Side-chain replacements in a minibinder against an LPS biosynthesis protein

The target was an LPS biosynthesis protein from Alphaproteobacteria.

Target sequence: MSSEAANPHFGSARAAVSDPELIVTNLHRNYTGVSTTIGVLLPLQADRHRLWLVGKPLPDFRSAHSLLAALAASRRPPAGRPFRIWHVRRNVELQVAWLARDLLRLPIRIVFTSVAQHVHSFWPRFLIAQADAVIATSKRAASLRPNVAGIVPHGVDTRFFRPPADRAQEWAETRLPGRYGIGILGRVRRGKGTDLFVEAMLRLLPRFPDFTAVIVGPCKIRDRAFKAGLVARIEAAGLSSRIRFLGEVEWAEIPAWYRRLSIVVAAARYEPYGVTILEAMASGAAVVATRTGNYEAMIEEDRNGFLAEPGDADSLTAALEKVMSQPDRLPAMSAVSRQRATTLFPLEGEADGISKVYETLWQGKDLRPAASGP

Starting binder sequence: SEMLKEILIELIYQAIQTMQAYEDVLFDDDGDEDDKETLEILSDEMVILIRLIFKVIEEYRKSLQ

Predicted structure:
Amino acid sequence: MSSEAANPHFGSARAAVSDPELIVTNLHRNYTGVSTTIGVLLPLQADRHRLWLVGKPLPDFRSAHSLLAALAASRRPPAGRPFRIWHVRRNVELQVAWLARDLLRLPIRIVFTSVAQHVHSFWPRFLIAQADAVIATSKRAASLRPNVAGIVPHGVDTRFFRPPADRAQEWAETRLPGRYGIGILGRVRRGKGTDLFVEAMLRLLPRFPDFTAVIVGPCKIRDRAFKAGLVARIEAAGLSSRIRFLGEVEWAEIPAWYRRLSIVVAAARYEPYGVTILEAMASGAAVVATRTGNYEAMIEEDRNGFLAEPGDADSLTAALEKVMSQPDRLPAMSAVSRQRATTLFPLEGEADGISKVYETLWQGKDLRPAASGP
Amino acid sequence: SEMLKEILIELIYQAIQTMQAYEDVLFDDDGDEDDKETLEILSDEMVILIRLIFKVIEEYRKSLQ
Repeated sequence: MSSEAANPHFGSARAAVSDPELIVTNLHRNYTGVSTTIGVLLPLQADRHRLWLVGKPLPDFRSAHSLLAALAASRRPPAGRPFRIWHVRRNVELQVAWLARDLLRLPIRIVFTSVAQHVHSFWPRFLIAQADAVIATSKRAASLRPNVAGIVPHGVDTRFFRPPADRAQEWAETRLPGRYGIGILGRVRRGKGTDLFVEAMLRLLPRFPDFTAVIVGPCKIRDRAFKAGLVARIEAAGLSSRIRFLGEVEWAEIPAWYRRLSIVVAAARYEPYGVTILEAMASGAAVVATRTGNYEAMIEEDRNGFLAEPGDADSLTAALEKVMSQPDRLPAMSAVSRQRATTLFPLEGEADGISKVYETLWQGKDLRPAASGP
Repeated sequence: SEMLKEILIELIYQAIQTMQAYEDVLFDDDGDEDDKETLEILSDEMVILIRLIFKVIEEYRKSLQ
């Protein structure tokens, strides 16, 4: 058995590419959730296209090229294609690509993946309108732009994230109390709804003694007062053994936590997409999430989980109560979660959907639907 | 003419840095979710920088004639 079966880095040591048909940018100075989505997808894209990662290297794809190299390479079309595609996901990257195409007049086309569910300021809206194709990751993101070329959801690596053979045993090995784990994974901060999760657990755990809550993720210095307030409330309620802040864990250890937890919660007040719920579903957890990001498309209510209203502690508590009061249903919910992740959100499906947009551009076909007519 | 090229390079660098700042505010994890005034100021600054870039290009083209 290969310990690397679920490693997204597998196969990244490829022959050098000297004439890329595709440039994927990572030009922002900070590592973000966008960086993660680029990194998990790049190995699959490299199997499909001659590509360069341009900008900062990523943990899952370390071979990167400079912006100057990308500009130099883009002076002429690549062999076998009418132009090089620059695929960008951030406004700063879109601006760089726009300047390369329109200021430097390089023979490139720009694909922009839009995750955001906000109305943008004027300049970003102008830049997005300049893209040759826009991919949205959800229907909600697409609804903010009338001329999206396609909807391609982010996928999940269903080999890296998979159900345990024996969840009860995996949970028991943590030595945490209770028969069932319920958890939230991500940074400890107000925007992710850590406070909403703690409030729900303070209200529900006394009634459901078989559950223990865990909070997995880092807490940055600016959020330490926020976390301390939550810890004080937990201590005052006498629940310190049953609501546990576990801190940051290594990426390699994250799949184990999804296998241990029976219920995974995403309580964000705002989320652009929400890959953690896909990871939980691929691992066979029941899920409870707020109506933000793409969670409404992921969760089949009363089958693999429940939805709650963002920012609403009562709504979240009610959704959690529905699943915590019915632990005998957890195996059935687990099966539905796994089936939905593998059939609707495979990572390979994302790679294929994106490649379809690239090939349509290279073939010169119209990616934008005609205006509605009679 | 060499000075115009150097001015152009600096303007492009500043445009990139301004958009990096925009991205920092937009996706700050601490998320004052609508630091909208700062975002609008940076958006307006970008328009100015882009206009300057195109003006410098036009002046450079004239200097070659």

All structures and binding outcomes described here were predicted by computer, and none was measured.

1. The first mutant had glutamate in place of Asp24, a residue of the binder's first helix that hydrogen-bonded to target His28 and Asn30 and formed a salt bridge with Arg29. Predicted affinity decreased. The mutant could not be placed reliably on the target, but since the charge was unchanged, the longer side chain probably fitted this polar loop less well.

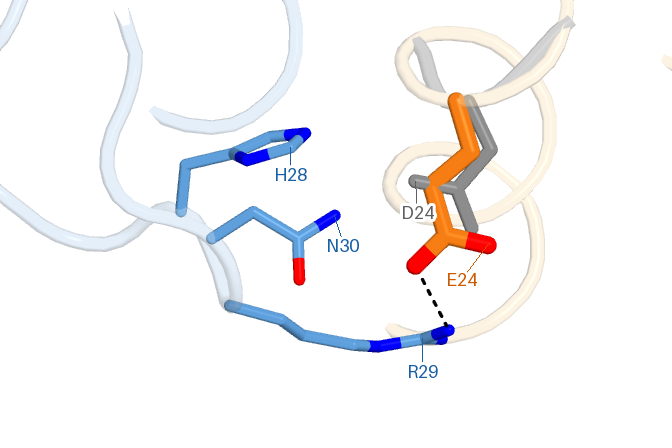
Glutamate (orange) in place of Asp24 (gray), with target His28, Arg29 and Asn30 in blue. Dashes in these pictures mark polar contacts in a single prediction; some don't hold up in repeat predictions, and the text doesn't count them.

2. Threonine was put in place of Tyr22, which reached from the first helix to lie against target Ser121 and Pro124 and hydrogen-bond to the serine. The result was a large predicted loss. No dependable model of the complex emerged; presumably threonine, despite its hydroxyl, was too short to stand in for the ring.

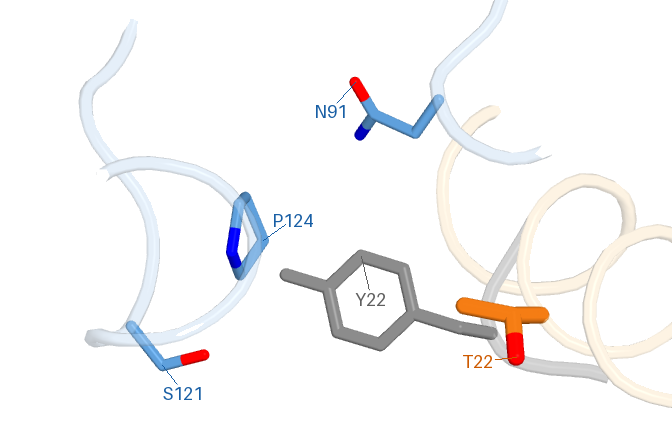
Threonine in place of Tyr22, near target Asn91, Ser121 and Pro124.

3. In the binder's loop, glutamate was tried in place of Asp30, which paired with target Arg222 close to the like-charged Asp223. Computed binding hardly moved, and the parent sequence, meaning the best design so far, was retained. Glutamate kept the salt bridge, suggesting that the loop could accommodate either length.

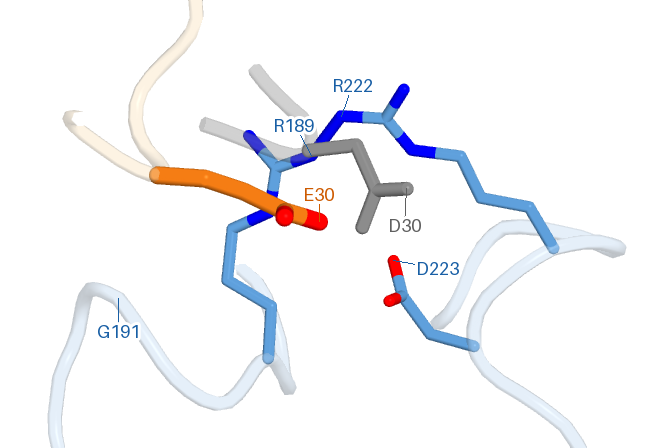
Glutamate in place of Asp30, with the old binder overlaid on the new pose beside target Arg222 and Asp223.

4. This mutant combined valine in place of Ile12, a first-helix residue that only grazed target Leu103, with glutamate in place of Asp24, the partner of target His28, Arg29 and Asn30. Computed binding went down sharply, and the binding geometry was uncertain. The loss exceeded that from Glu24 alone, so valine probably added to it, for reasons the contacts did not reveal.

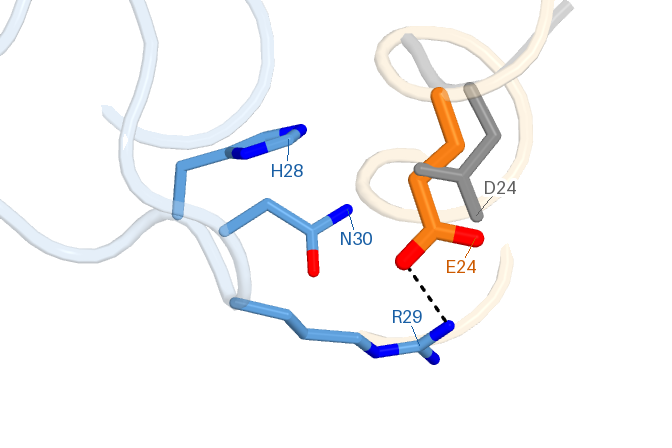
Glutamate in place of Asp24, beside target His28, Arg29 and Asn30.

5. Aspartate was introduced in place of Glu23, which extended from the first helix against target His28 and Arg90 and hydrogen-bonded to the backbone of Asn91 and Val92. Predicted affinity increased greatly, and this mutant became the parent sequence. Asp23 preserved those backbone bonds, added one to the Asn91 side chain, and nestled against His28, Asn91 and Val92. Binder Tyr22 and Phe27 also gained contact with target Asn91 and Arg90, respectively. The shorter acid probably let the helix settle closer while still satisfying the backbone amides.

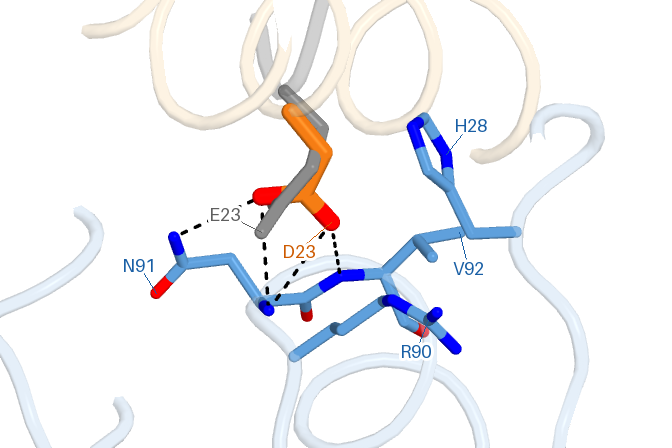
Aspartate in place of Glu23, among target His28, Arg90, Asn91 and Val92.

6. In the second helix, serine went in place of Ile50, which rested on target Trp98 and Trp123. Predicted affinity was essentially unchanged, and the replacement was not carried forward. Serine still touched Trp123, while binder Asp28 took over from Asp24 in hydrogen-bonding to target His28. A bulky hydrophobic side chain appeared dispensable at position 50.

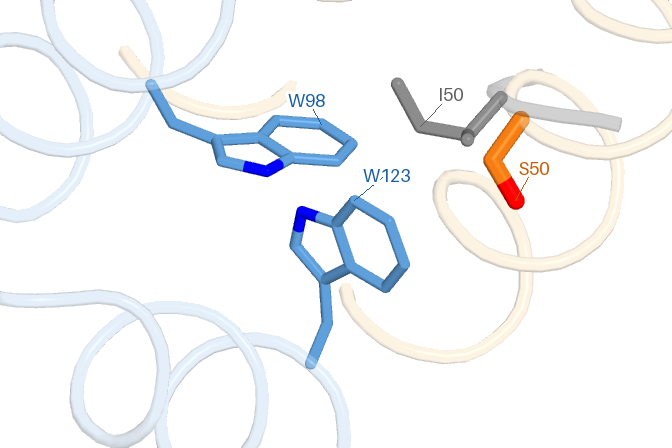
Serine in place of Ile50, with target Trp98 and Trp123.

7. Tyrosine was put in place of Asp29, a loop residue then forming salt bridges with target Arg189 and Arg222. Computed binding went up, and Tyr29 joined the parent sequence. Its ring lay against target Val119, while binder Asp28 gained salt bridges to target Arg187 and Lys220. The loop may have benefited from adding a nonpolar contact while a neighboring acid engaged the basic surface.

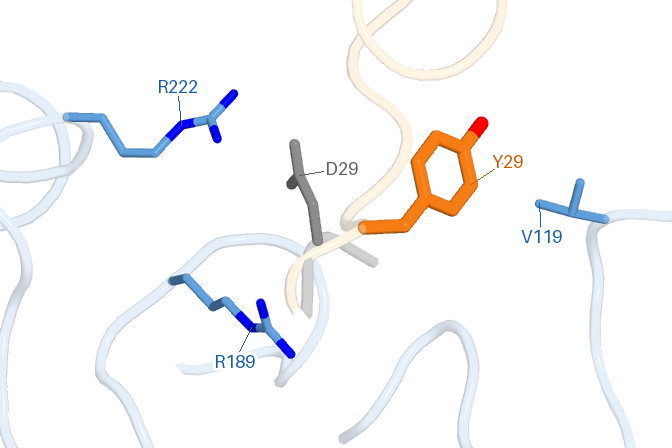
Tyrosine in place of Asp29, with target Val119, Arg189 and Arg222.

8. The second helix received both alanine in place of Met46, which touched target Gln95 and Trp123, and serine in place of Ile50, which touched Trp98 and Trp123. The pair gave a predicted gain and entered the parent sequence. Ala46 still met Trp123, and Ser50 contacted both tryptophans and hydrogen-bonded to Gln95. Binder Val47 and Ile53 newly reached target Trp123 and Leu99, respectively. Two smaller side chains may have let the helix seat more snugly. Ser50 had been neutral earlier, but Ala46 was never tested alone, so the gain could have required both.

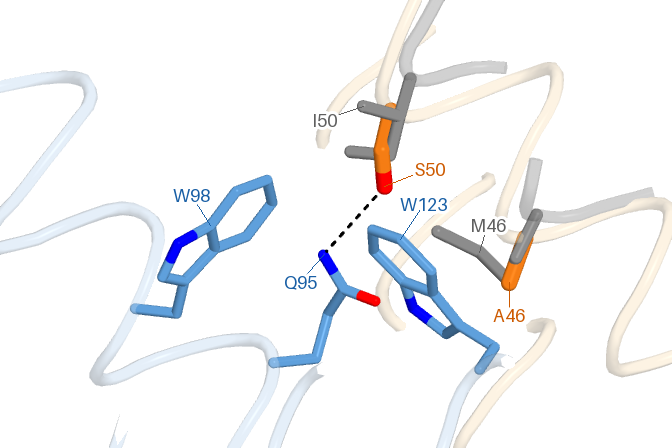
Alanine in place of Met46 and serine in place of Ile50, with target Gln95, Trp98 and Trp123.

9. Isoleucine was tried in place of Ser43, a second-helix residue hydrogen-bonded to the backbone of target Trp123. Predicted affinity decreased steeply. Isoleucine contacted target Ser121, Trp123 and Pro124 but could not make that bond, and binder Tyr22 lost its hold on Ser121. The branched side chain probably crowded a site suited to a small polar group.

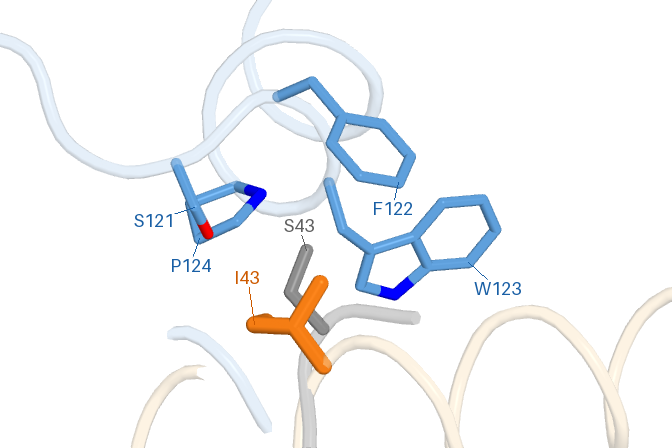
Isoleucine in place of Ser43, beside target Ser121, Phe122, Trp123 and Pro124.

10. This mutant carried phenylalanine in place of Tyr29, the loop residue now lying against target His118 and Val119. There was no appreciable predicted gain or loss, and tyrosine stayed. Phenylalanine made the same contacts, implying that the hydroxyl contributed little.

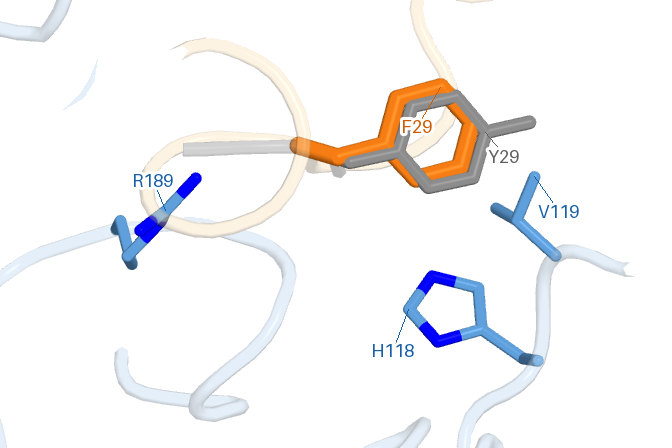
Phenylalanine in place of Tyr29, with target His118, Val119 and Arg189.

11. Alanine went in place of Phe27, which leaned on target Thr32 from near the end of the first helix. Computed binding held level, leaving the parent sequence as it was. Alanine merely brushed target Thr32 and Arg189, while binder Leu26 picked up target Gln117. The ring seemed to bear little of the load.

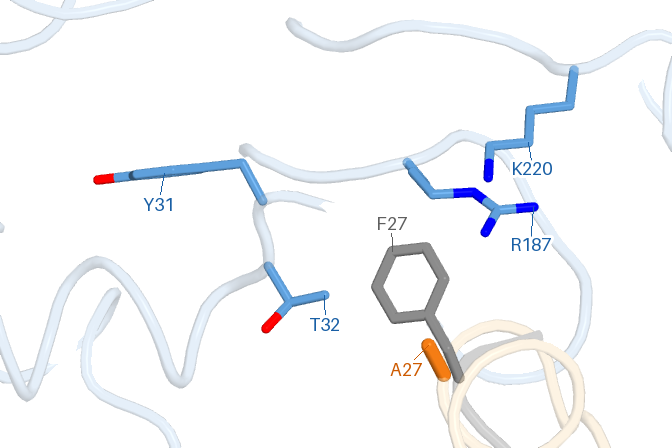
Alanine in place of Phe27, near target Tyr31, Thr32, Arg187 and Lys220.

12. Leucine in place of Tyr29 was combined with tyrosine in place of Phe54. The loop tyrosine had touched target His118 and Val119, and the second-helix phenylalanine had touched Trp98, Asp102 and Leu103. A predicted loss followed. Leu29 gave up the ring's contacts, bonding through its backbone to target Arg189, and Tyr54 found no lasting partner. Lost packing at either site could have been responsible, since neither replacement was tested alone.

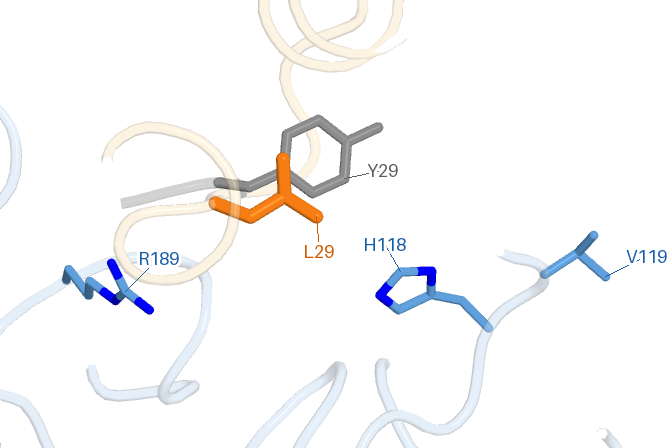
Leucine in place of Tyr29, with target His118, Val119 and Arg189.

13. Tyrosine in place of Asp30 accompanied phenylalanine in place of Val47. The loop aspartate had lain against target Arg189 and hydrogen-bonded to the Gly191 backbone, while the second-helix valine met target Phe122 and Trp123. Predicted affinity stayed about the same, and neither replacement was kept. Tyr30 spread across Arg189, Arg190 and Gly191 without the hydrogen bond, and Phe47 retained valine's partners. Both sites apparently had room for a ring, although opposing effects might have cancelled.

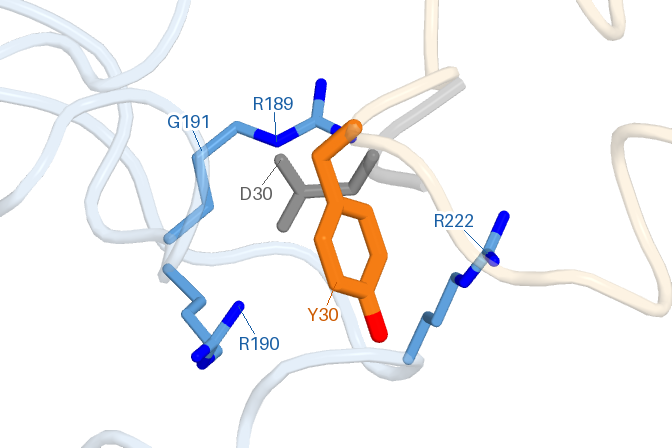
Tyrosine in place of Asp30, with target Arg189, Arg190, Gly191 and Arg222.

14. Methionine was put in place of Gln20, a first-helix residue that hydrogen-bonded to the backbone of target Leu27 and Arg29 and fitted against His28, Arg29 and Val92. Computed binding went down. Methionine touched the same three residues but lacked the hydrogen bonds, which pointed to the glutamine amide as the important feature. Binder Asp24 also lost its backbone bond to target His28.

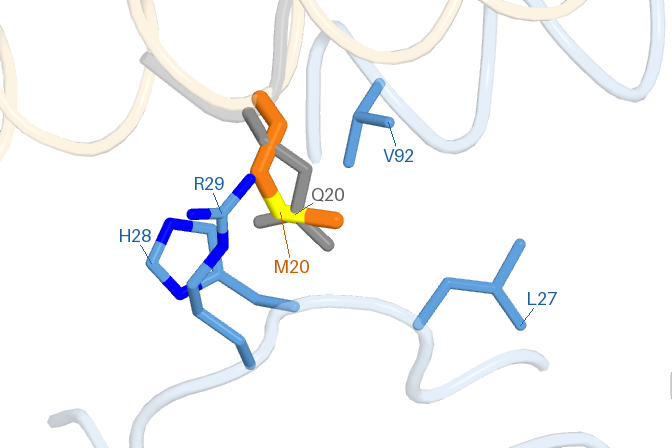
Methionine in place of Gln20, among target Leu27, His28, Arg29 and Val92.

15. The first helix received leucine in place of Met19, which sat among target Asn91, Val92, Gln95 and Trp123, and alanine in place of Phe27, which touched target Thr32. Predicted affinity decreased. Both new residues kept those partners, but binder Ile12 and Leu26 lost target Leu103 and Val119, respectively. Because Ala27 alone had been neutral, leucine was the likelier cause, perhaps because its branched shape fitted less readily than flexible methionine.

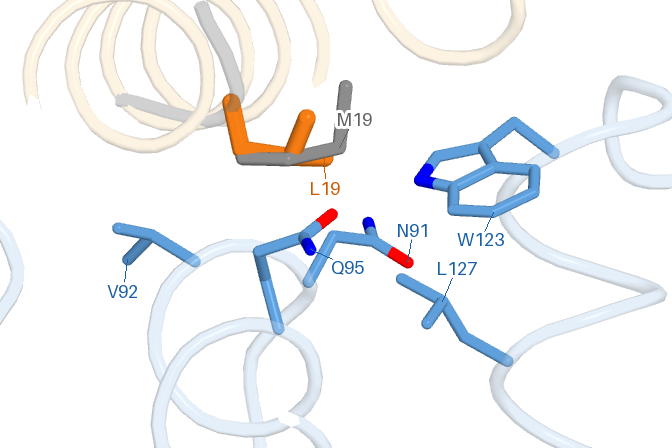
Leucine in place of Met19, with target Asn91, Val92, Gln95, Trp123 and Leu127.

The best design overall was mutant 8, which carried Asp23, Tyr29, Ala46 and Ser50 and showed a large predicted gain over the starting binder.

Final binder sequence: SEMLKEILIELIYQAIQTMQAYDDVLFDYDGDEDDKETLEILSDEAVILSRLIFKVIEEYRKSLQ

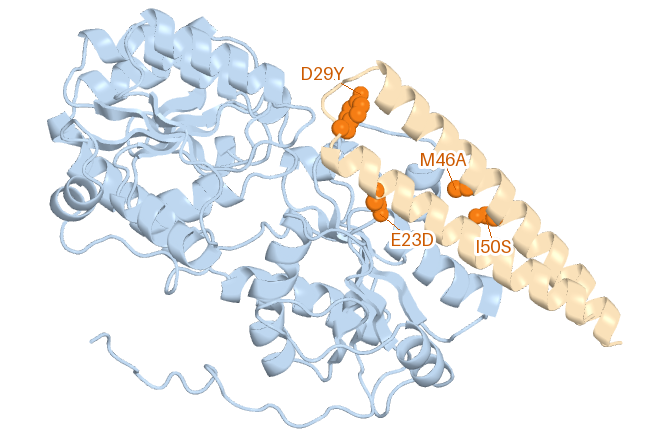
The final complex, with the target in pale blue, the binder in pale orange and the side chains that differ from the start as orange spheres.

The predictions favored a binder anchored by polar side chains of closely matched length. On the first helix, these were Gln20 and Asp24 against the target's Leu27–Asn30 loop, and Asp23 against target Asn91 and Val92. Binder Tyr22 and the small, hydrogen-bonding Ser43 held the target's Ser121–Pro124 segment, with Met19 apparently best left unbranched. The predictions also favored an aromatic ring at binder position 29, facing target His118 and Val119, and small residues at 46 and 50 together, beside target Trp123. Binder positions 27, 30 and 47 appeared more tolerant.

The replacements to avoid, by the same predictions, were glutamate at 23 or 24, methionine at 20, threonine at 22 and isoleucine at 43. Leucine at 19, valine at 12 and the pairing of Leu29 with Tyr54 were also suspect, though the evidence for each came only from double mutants.